Researcher: The target is an Imm8 family immunity protein from Paenibacillaceae: MMIVPVLKETHTFYEPEFEDDFCISVVADIGIQDSDGADQFYFSVISPIALKKLLEEDQIISGRGYLISSKFNLELVRAQISKMLTECIRPTWEEAAQAINRHLCWEYDNIQYETLDEALEKISEQK

The starting binder is an antibody Fv: VH: QVQLVQSGAEVKKPGASVKVSCKAFGYINYLSYFHWVRQAPGQGLEWVGWINVNLGTTNYAQKFQGRVTMTRDTSISTAYMELSRLRSDDTAVYYCARSMLKFVFLNIWGQGTMVTVSS VL: DIQMTQSPSSVSASVGDRVTIACRASESVKNALNWYQQRPGKAPQLLIYAAKYLRSGVPSRFSGSGSGTDFTLTINSLQPEDFATYYCQQAYSDTFTFGGGTKLEIK

Predicted complex (target, then binder):
């Protein structure tokens, strides 16, 4: 009756060149236990050195969508994501994906479905 | 399905400025970056720059530095690109696009805005 | 800015053919290389990210390979809906850059 989300795969943009200075974008394929298919969820694994560089430019950043790690270890990343997923069991996939979205960036986050004609009409009316 | 909706086509004379808007429907994610990419008729894609939605900080392609300004109004989920001192070779479709992370991909695109610069 | 060079600029092919498109970067972008498909009159759409991973919903006849400076997009058993223009794009630096595009036409 409940949807149990599970981590299927992780895909990284590149492997760190330096052990202590990295910011790696990760795509996680998360789907339903014992079912085919997955949605994509995005996040970064960031080292303290790279985080400091980012803060020098932006001064403040949100922690959502980041895993902060002293070194890049994909096995530990996968374990951390799997642990988070145990808190995201819900009656429907959309509810589970929204729970995951509090931590990671869901590929369908905040998508509203309307036709191009409908969207353009709204803009025209606002003028 | 459309998530980013851009303002309508524009016709401008050389030397003028144009401001294109891009409204995000259902958008609340302050981690996002809005990018602008243009495409002259029959030509390829050319990246113009990005704006960080959260902070309003920007980064522009060197070619456009000094002529382009990107802004956003978070209260109405809208990003803007203004290009000044227009030339005939600025005639293009201007797309807005969103990335969810700084170094990833452009996962959602607007429908494009045709800007025509002619004398 | 990192320069991206695509080849060929266009290719004619028939339904069922295998097509290969190359992309070369002026300096290493690691695997931070994305592929987009653009159908006539439409906005581009993400096809492949990080050199080889398919976006959700993209058919398995598409594949990507390469790292560093040299990348390849391959389409196996070409279908009618695949006739479009394909662009590579690097996401390694703050200043994204696109390849010049490869137009895939019906022979």

With each chain numbered sequentially, what does the site look like?

Modeller: The structures and binding effects are all predictions from modelled interfaces, not measurements. The VH CDR-H3 loop lies against target strand residues S25, Y42 and F43 and reaches target loop residue F13. VL gathers around target H11, F13 and Y14. Around this largely aromatic centre, the binder meets the charged target residues E17, E57, D58 and R64.

Researcher: Would VH L31Q hurt the binder's grip on the target?

Modeller: No, it is predicted to improve it. In CDR-H1, the leucine only rests against target R64. Glutamine keeps that contact, hydrogen-bonds to the arginine's side chain and backbone, and reaches target S62. An amide probably suits this polar spot better than a hydrocarbon. VH framework residues K23 and F25 also meet target I123. This mutant becomes the baseline.

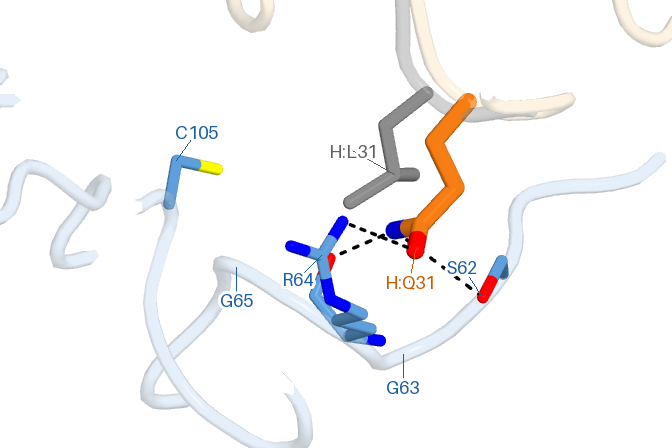
VH L31Q beside target S62, R64 and C105, with the old side chain gray, the new one orange and target residues blue. Here and below, any dashes link polar atoms that lie close in one sampled model; the text follows the consensus of the predictions, so the two can differ.

Researcher: How does VH F103Q stack up against the baseline?

Modeller: Behind it on predicted binding. The CDR-H3 phenylalanine hydrogen-bonds through its backbone to target S25, whereas glutamine only grazes target F13 and S25. The binder shifts, and VH V5 leaves the target helix bearing L116, L120 and I123. The ring may help hold the loop's backbone in place.

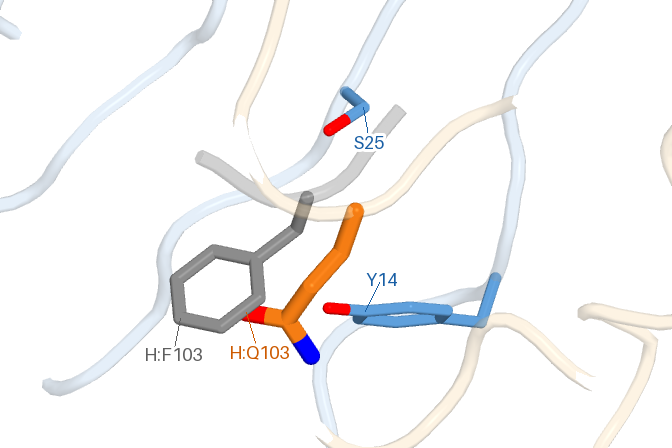
VH F103Q near target Y14 and S25.

Researcher: Does VH L55N/V104M make the binder bind better?

Modeller: Yes, predicted binding goes up. In CDR-H2, VH L55 lies against target D58, and asparagine adds a hydrogen bond to that acid. In CDR-H3, VH V104 touches target F13, while the longer methionine spans both F13 and Y42. Each makes chemical sense, but they arrive together, so neither can take the credit alone. Both join the baseline.

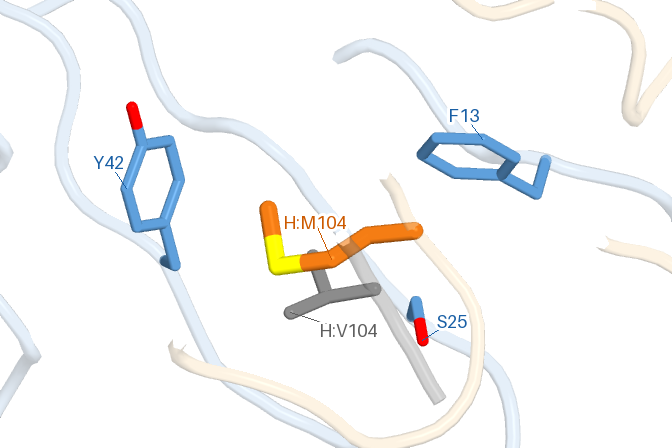
VH V104M with target F13, S25 and Y42.

Researcher: Is VL A32L worth pursuing for binding?

Modeller: No, it is predicted to bind far worse. This CDR-L1 alanine just brushes target F13 and Y14, and leucine presses against both. Meanwhile, VH L101 loses target Y42, and VH F103 loses its backbone bond to target S25. The extra bulk seems to gain local contact by unseating CDR-H3.

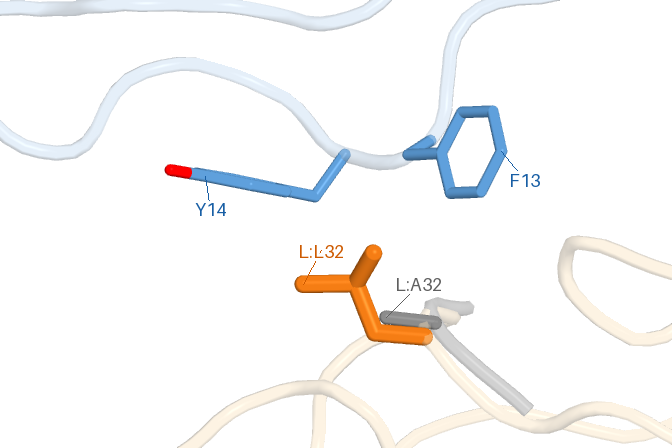
VL A32L beside target F13 and Y14.

Researcher: Would VL N31I/A32L weaken the grip?

Modeller: Yes, predicted binding falls sharply. In the baseline, VL N31 hydrogen-bonds to the backbone of target T12, F13 and Y14, with the small VL A32 alongside. The mutant cannot be placed reliably, so its contacts are unknown. Isoleucine has no amide to offer, but VL A32L is already very costly alone, leaving the share of N31I unclear.

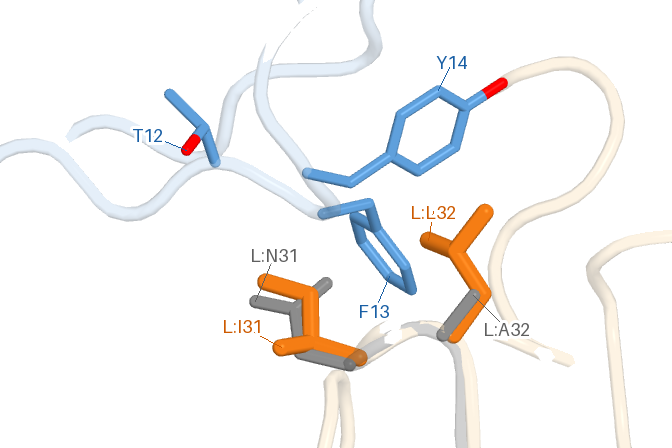
VL N31I/A32L laid onto the baseline's pose, with target T12, F13 and Y14.

Researcher: How does VH K102H compare with the baseline?

Modeller: Roughly level in the predictions. The CDR-H3 lysine hardly reaches target E57 in this baseline. Histidine nestles against target C23, L54 and Y66, hydrogen-bonding to Y66 and, through its backbone, to S25. However, VH L101 and F103 lose their hold on target S25, so gains and losses may cancel. The lysine stays.

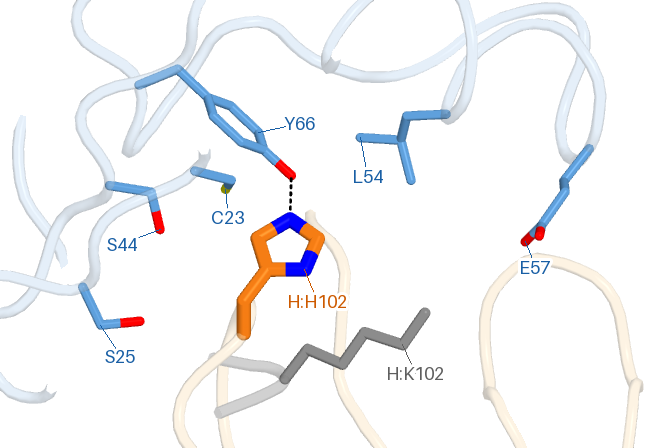
VH K102H among target C23, S25, L54, E57 and Y66.

Researcher: Does VH L101Q improve binding?

Modeller: No, predicted binding stays about the same. The leucine lies across target S25, Y42 and F43. Glutamine keeps only F43 and adds a hydrogen bond to target S44, while other VH residues gain bonds to target N110 and Q112. Polar contacts apparently make up for the lost packing, and the baseline is unchanged.

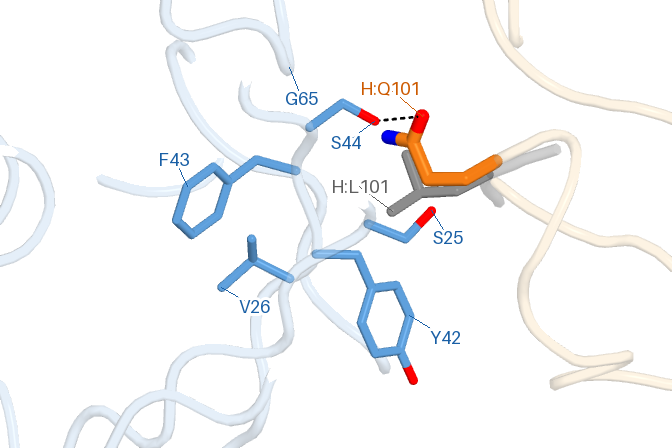
VH L101Q with target S25, Y42, F43 and S44.

Researcher: Is VL Y92D worth pursuing?

Modeller: No, it is expected to bind worse. The CDR-L3 tyrosine leans on target Y14 and hydrogen-bonds to target E17. Aspartate forms a hydrogen bond to Y14 but gives up both original interactions. Losing the ring probably matters, and an acid is a poor partner for the nearby glutamate.

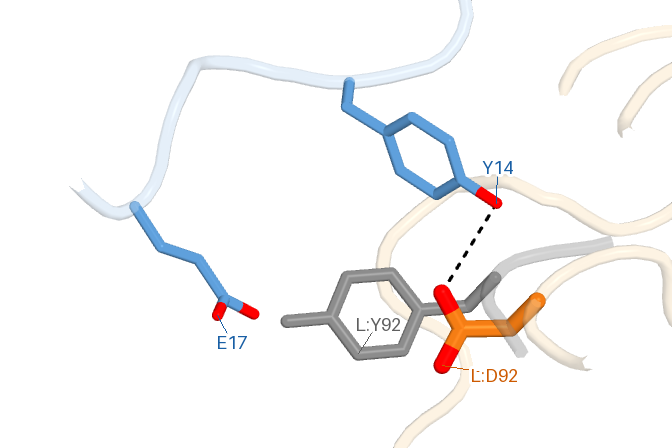
VL Y92D beside target Y14 and E17.

Researcher: Would VH N29D hurt the grip?

Modeller: No, binding is predicted to hold steady. The CDR-H1 asparagine skims target R64, D109 and N110, and aspartate makes a salt bridge with R64. The cost of stripping water from the charges, or the loss of contact between VH M100 and target C105, may offset that bridge. The substitution is not kept.

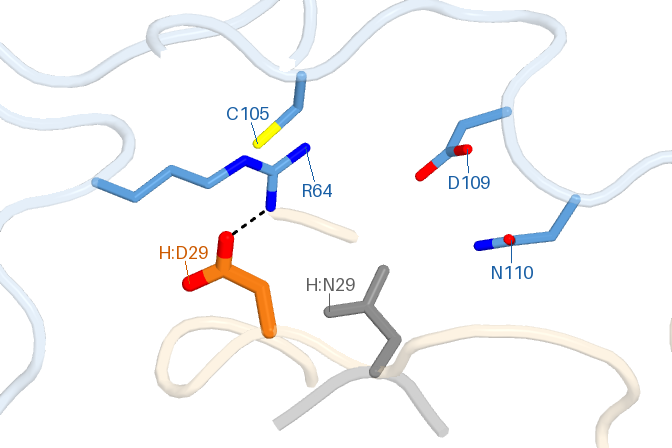
VH N29D near target R64, C105, D109 and N110.

Researcher: Where does VL K30N stand against the baseline?

Modeller: Ahead of it on computed binding. The CDR-L1 lysine touches target Y14 and forms a salt bridge with target E17. Asparagine gives up the bridge, keeps Y14, and lies against target E15, hydrogen-bonding to its backbone. VL N31 and A32 also gain backbone-to-backbone bonds with target F13. This closer fit between loops plausibly outweighs the charge pair, and the mutant becomes the baseline.

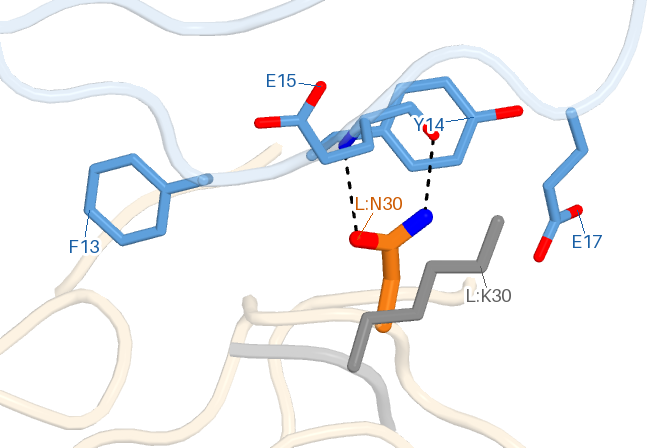
VL K30N with target F13, Y14, E15 and E17.

Researcher: Does VL Y53T make it bind better?

Modeller: No, predicted binding is much worse. The CDR-L2 tyrosine sits against target H11. Threonine still touches that histidine and even hydrogen-bonds to it, but VL Y49 loses its own bond to H11. The pair of tyrosines may suit the histidine better, though the contacts don't fully explain so large a drop.

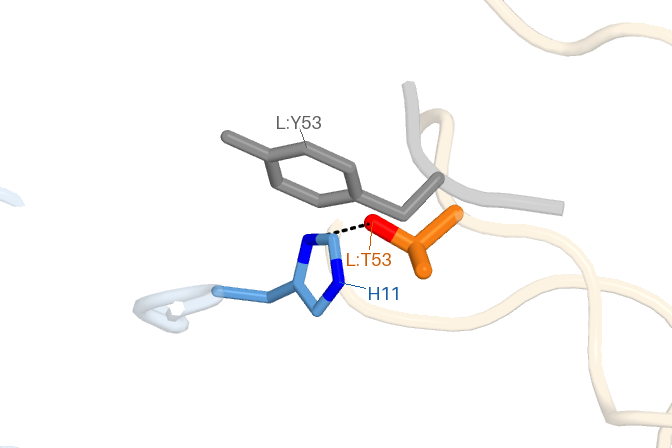
VL Y53T beside target H11.

Researcher: Is VH K102H/VL R55Q worth pursuing for binding?

Modeller: No, it is modelled as binding worse. VH K102 now has a salt bridge with target E57, which histidine trades for a backbone bond to target S25. VL R55 has no consistent contact, while glutamine hydrogen-bonds to target Q40. The binder shifts, and VH L101 comes away from target S25. VH K102H alone is neutral, but on an earlier baseline, so neither substitution can be singled out.

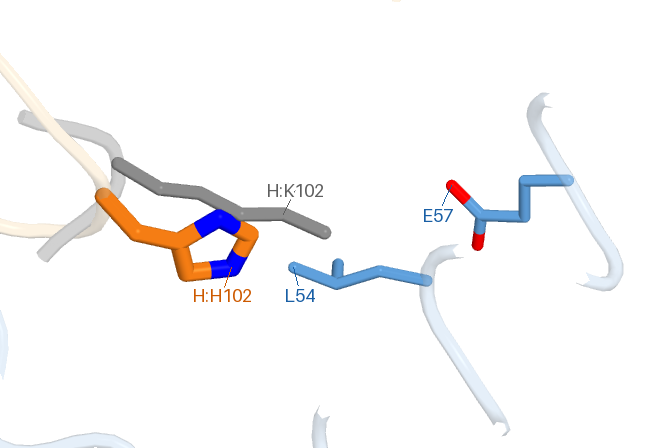
VH K102H near target L54 and E57.

Researcher: Would VH M104P loosen the binder's hold?

Modeller: Yes, severely, according to the prediction. Methionine bridges target F13 and Y42, and with proline no trustworthy bound arrangement emerges. Proline is short and restricts the backbone, so it may both remove that packing and distort CDR-H3.

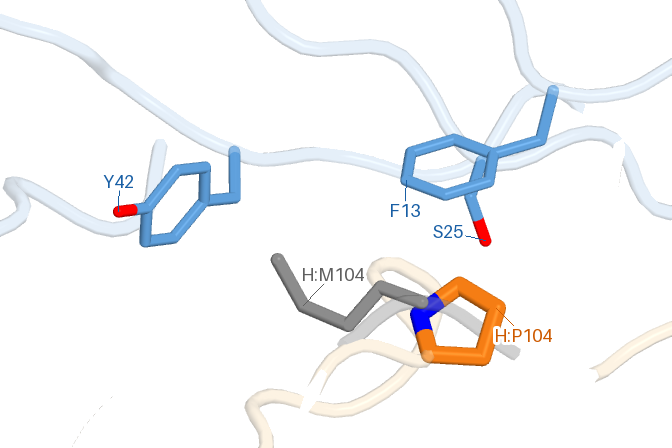
VH M104P laid onto the baseline's pose, with target F13, S25 and Y42.

Researcher: How does VH I28D stack up?

Modeller: About level on predicted binding. The CDR-H1 isoleucine makes only glancing contact with target N110 and Q112. Aspartate puts a negative charge near target D109, and hydrogen bonds from VH N29 to target D109 and VH Q31 to target R64 disappear. New VL bonds to target Y14 and E17 may compensate. The baseline keeps isoleucine.

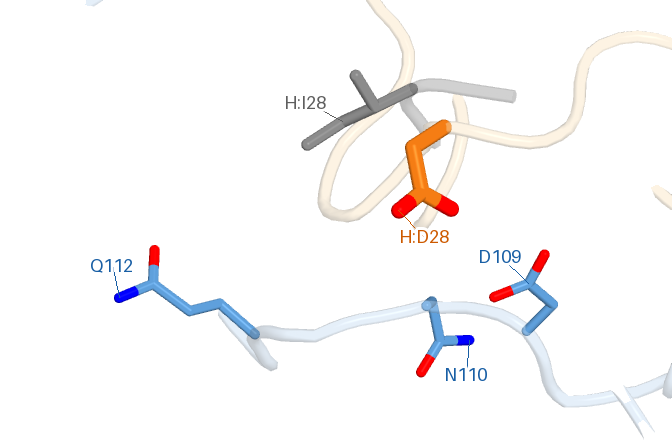
VH I28D near target D109, N110 and Q112.

Researcher: Does VH I28D/F103H improve binding?

Modeller: No, predicted binding goes down. Aspartate again sits near target D109, with the same CDR-H1 bonds lost. Histidine preserves the phenylalanine's backbone bond to target S25, but VH L101 no longer touches that serine. Since VH I28D alone is neutral, F103H appears responsible, at least in this pairing. As with glutamine, a more polar side chain here may support the loop less well.

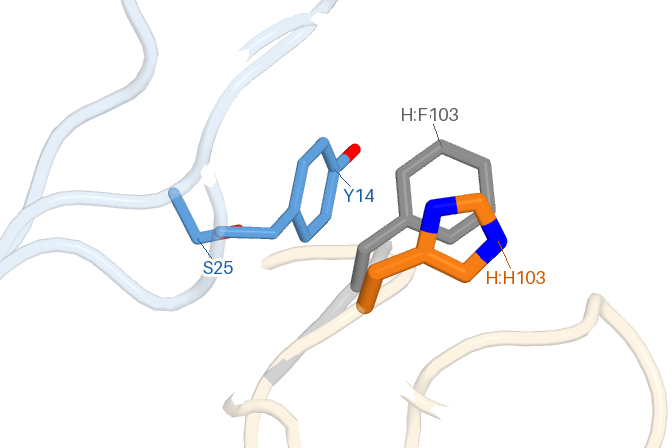
VH F103H with target Y14 and S25.

Researcher: Is VL Y49K worth pursuing?

Modeller: No, it is predicted to bind far worse. This framework tyrosine hydrogen-bonds to target H11 and Q40 while resting against target F13 and V27. The lysine mutant has no dependable placement, so its contacts are unknown. A flexible, charged side chain probably cannot replace a ring that both covers a hydrophobic patch and positions a hydroxyl.

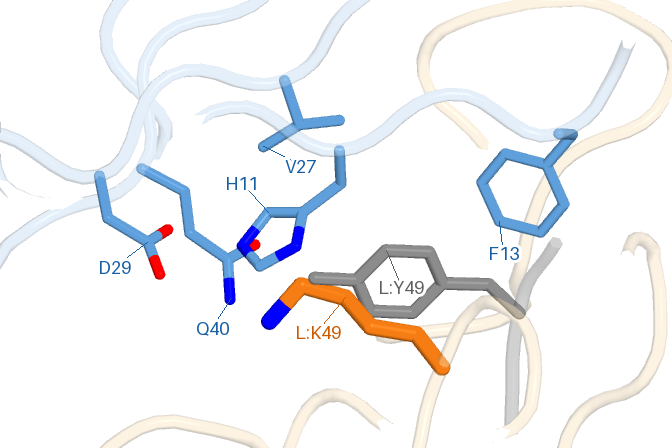
VL Y49K laid onto the baseline's pose, with target H11, F13, V27 and Q40.

Researcher: Would VH I28D/VL A32L hurt the grip?

Modeller: Yes, it is predicted to weaken it greatly. VH position 28 goes from marginal contact to none that persists. VL A32 touches target F13 and shares a backbone hydrogen bond with it, while leucine contacts F13 and Y14 without that bond. The binder moves, and VH K102 loses its salt bridge to target E57. Given the single mutants, the leucine's bulk is the likelier cause.

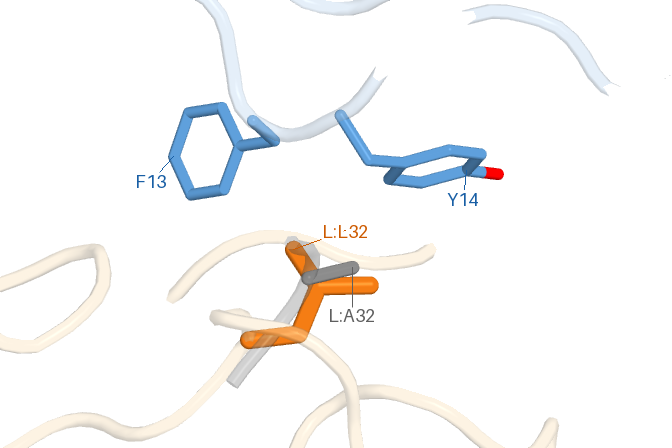
VL A32L with target F13 and Y14.

Researcher: Which design is best overall?

Modeller: The one carrying VH L31Q/L55N/V104M and VL K30N. It is predicted to bind far better than the starting antibody, with moderate confidence in its modelled interface. Its sequence is: VH: QVQLVQSGAEVKKPGASVKVSCKAFGYINYQSYFHWVRQAPGQGLEWVGWINVNNGTTNYAQKFQGRVTMTRDTSISTAYMELSRLRSDDTAVYYCARSMLKFMFLNIWGQGTMVTVSS VL: DIQMTQSPSSVSASVGDRVTIACRASESVNNALNWYQQRPGKAPQLLIYAAKYLRSGVPSRFSGSGSGTDFTLTINSLQPEDFATYYCQQAYSDTFTFGGGTKLEIK

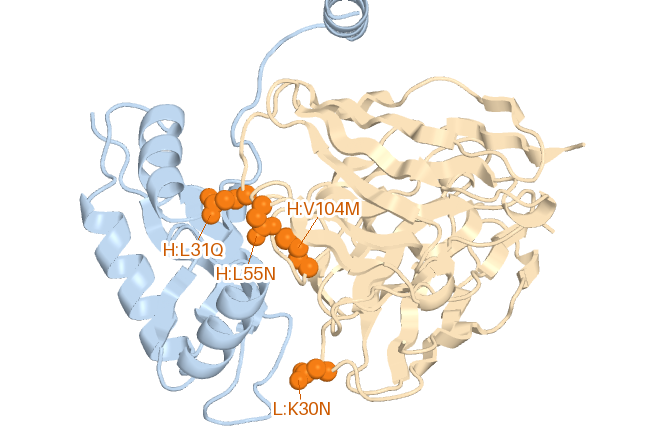
The whole final complex, with the target pale blue, the binder pale orange and the side chains that differ from the start as orange spheres.

Researcher: What does this target want from a binder?

Modeller: The predictions favor hydrophobic cover over target F13 and Y42, supplied by VH M104 and F105, with phenylalanine kept at VH 103. They favor tyrosines at VL 49 and 53 around target H11, and at VL 92 against target Y14. CDR-L1 does best following the target's backbone, with asparagine at VL 30, N31 beside it and a small alanine at 32.

At the charged rim, the predictions favor neutral amides: VH Q31 against target R64 and, tested only alongside M104, VH N55 against target D58. A new salt bridge from VH 29 brings no predicted gain, and glutamine at VH 101 is merely tolerated. The things to avoid are bulk at VL 32, proline at VH 104, polar replacements at VH 103, and trading those three VL tyrosines for small or charged side chains, even where a new hydrogen bond results.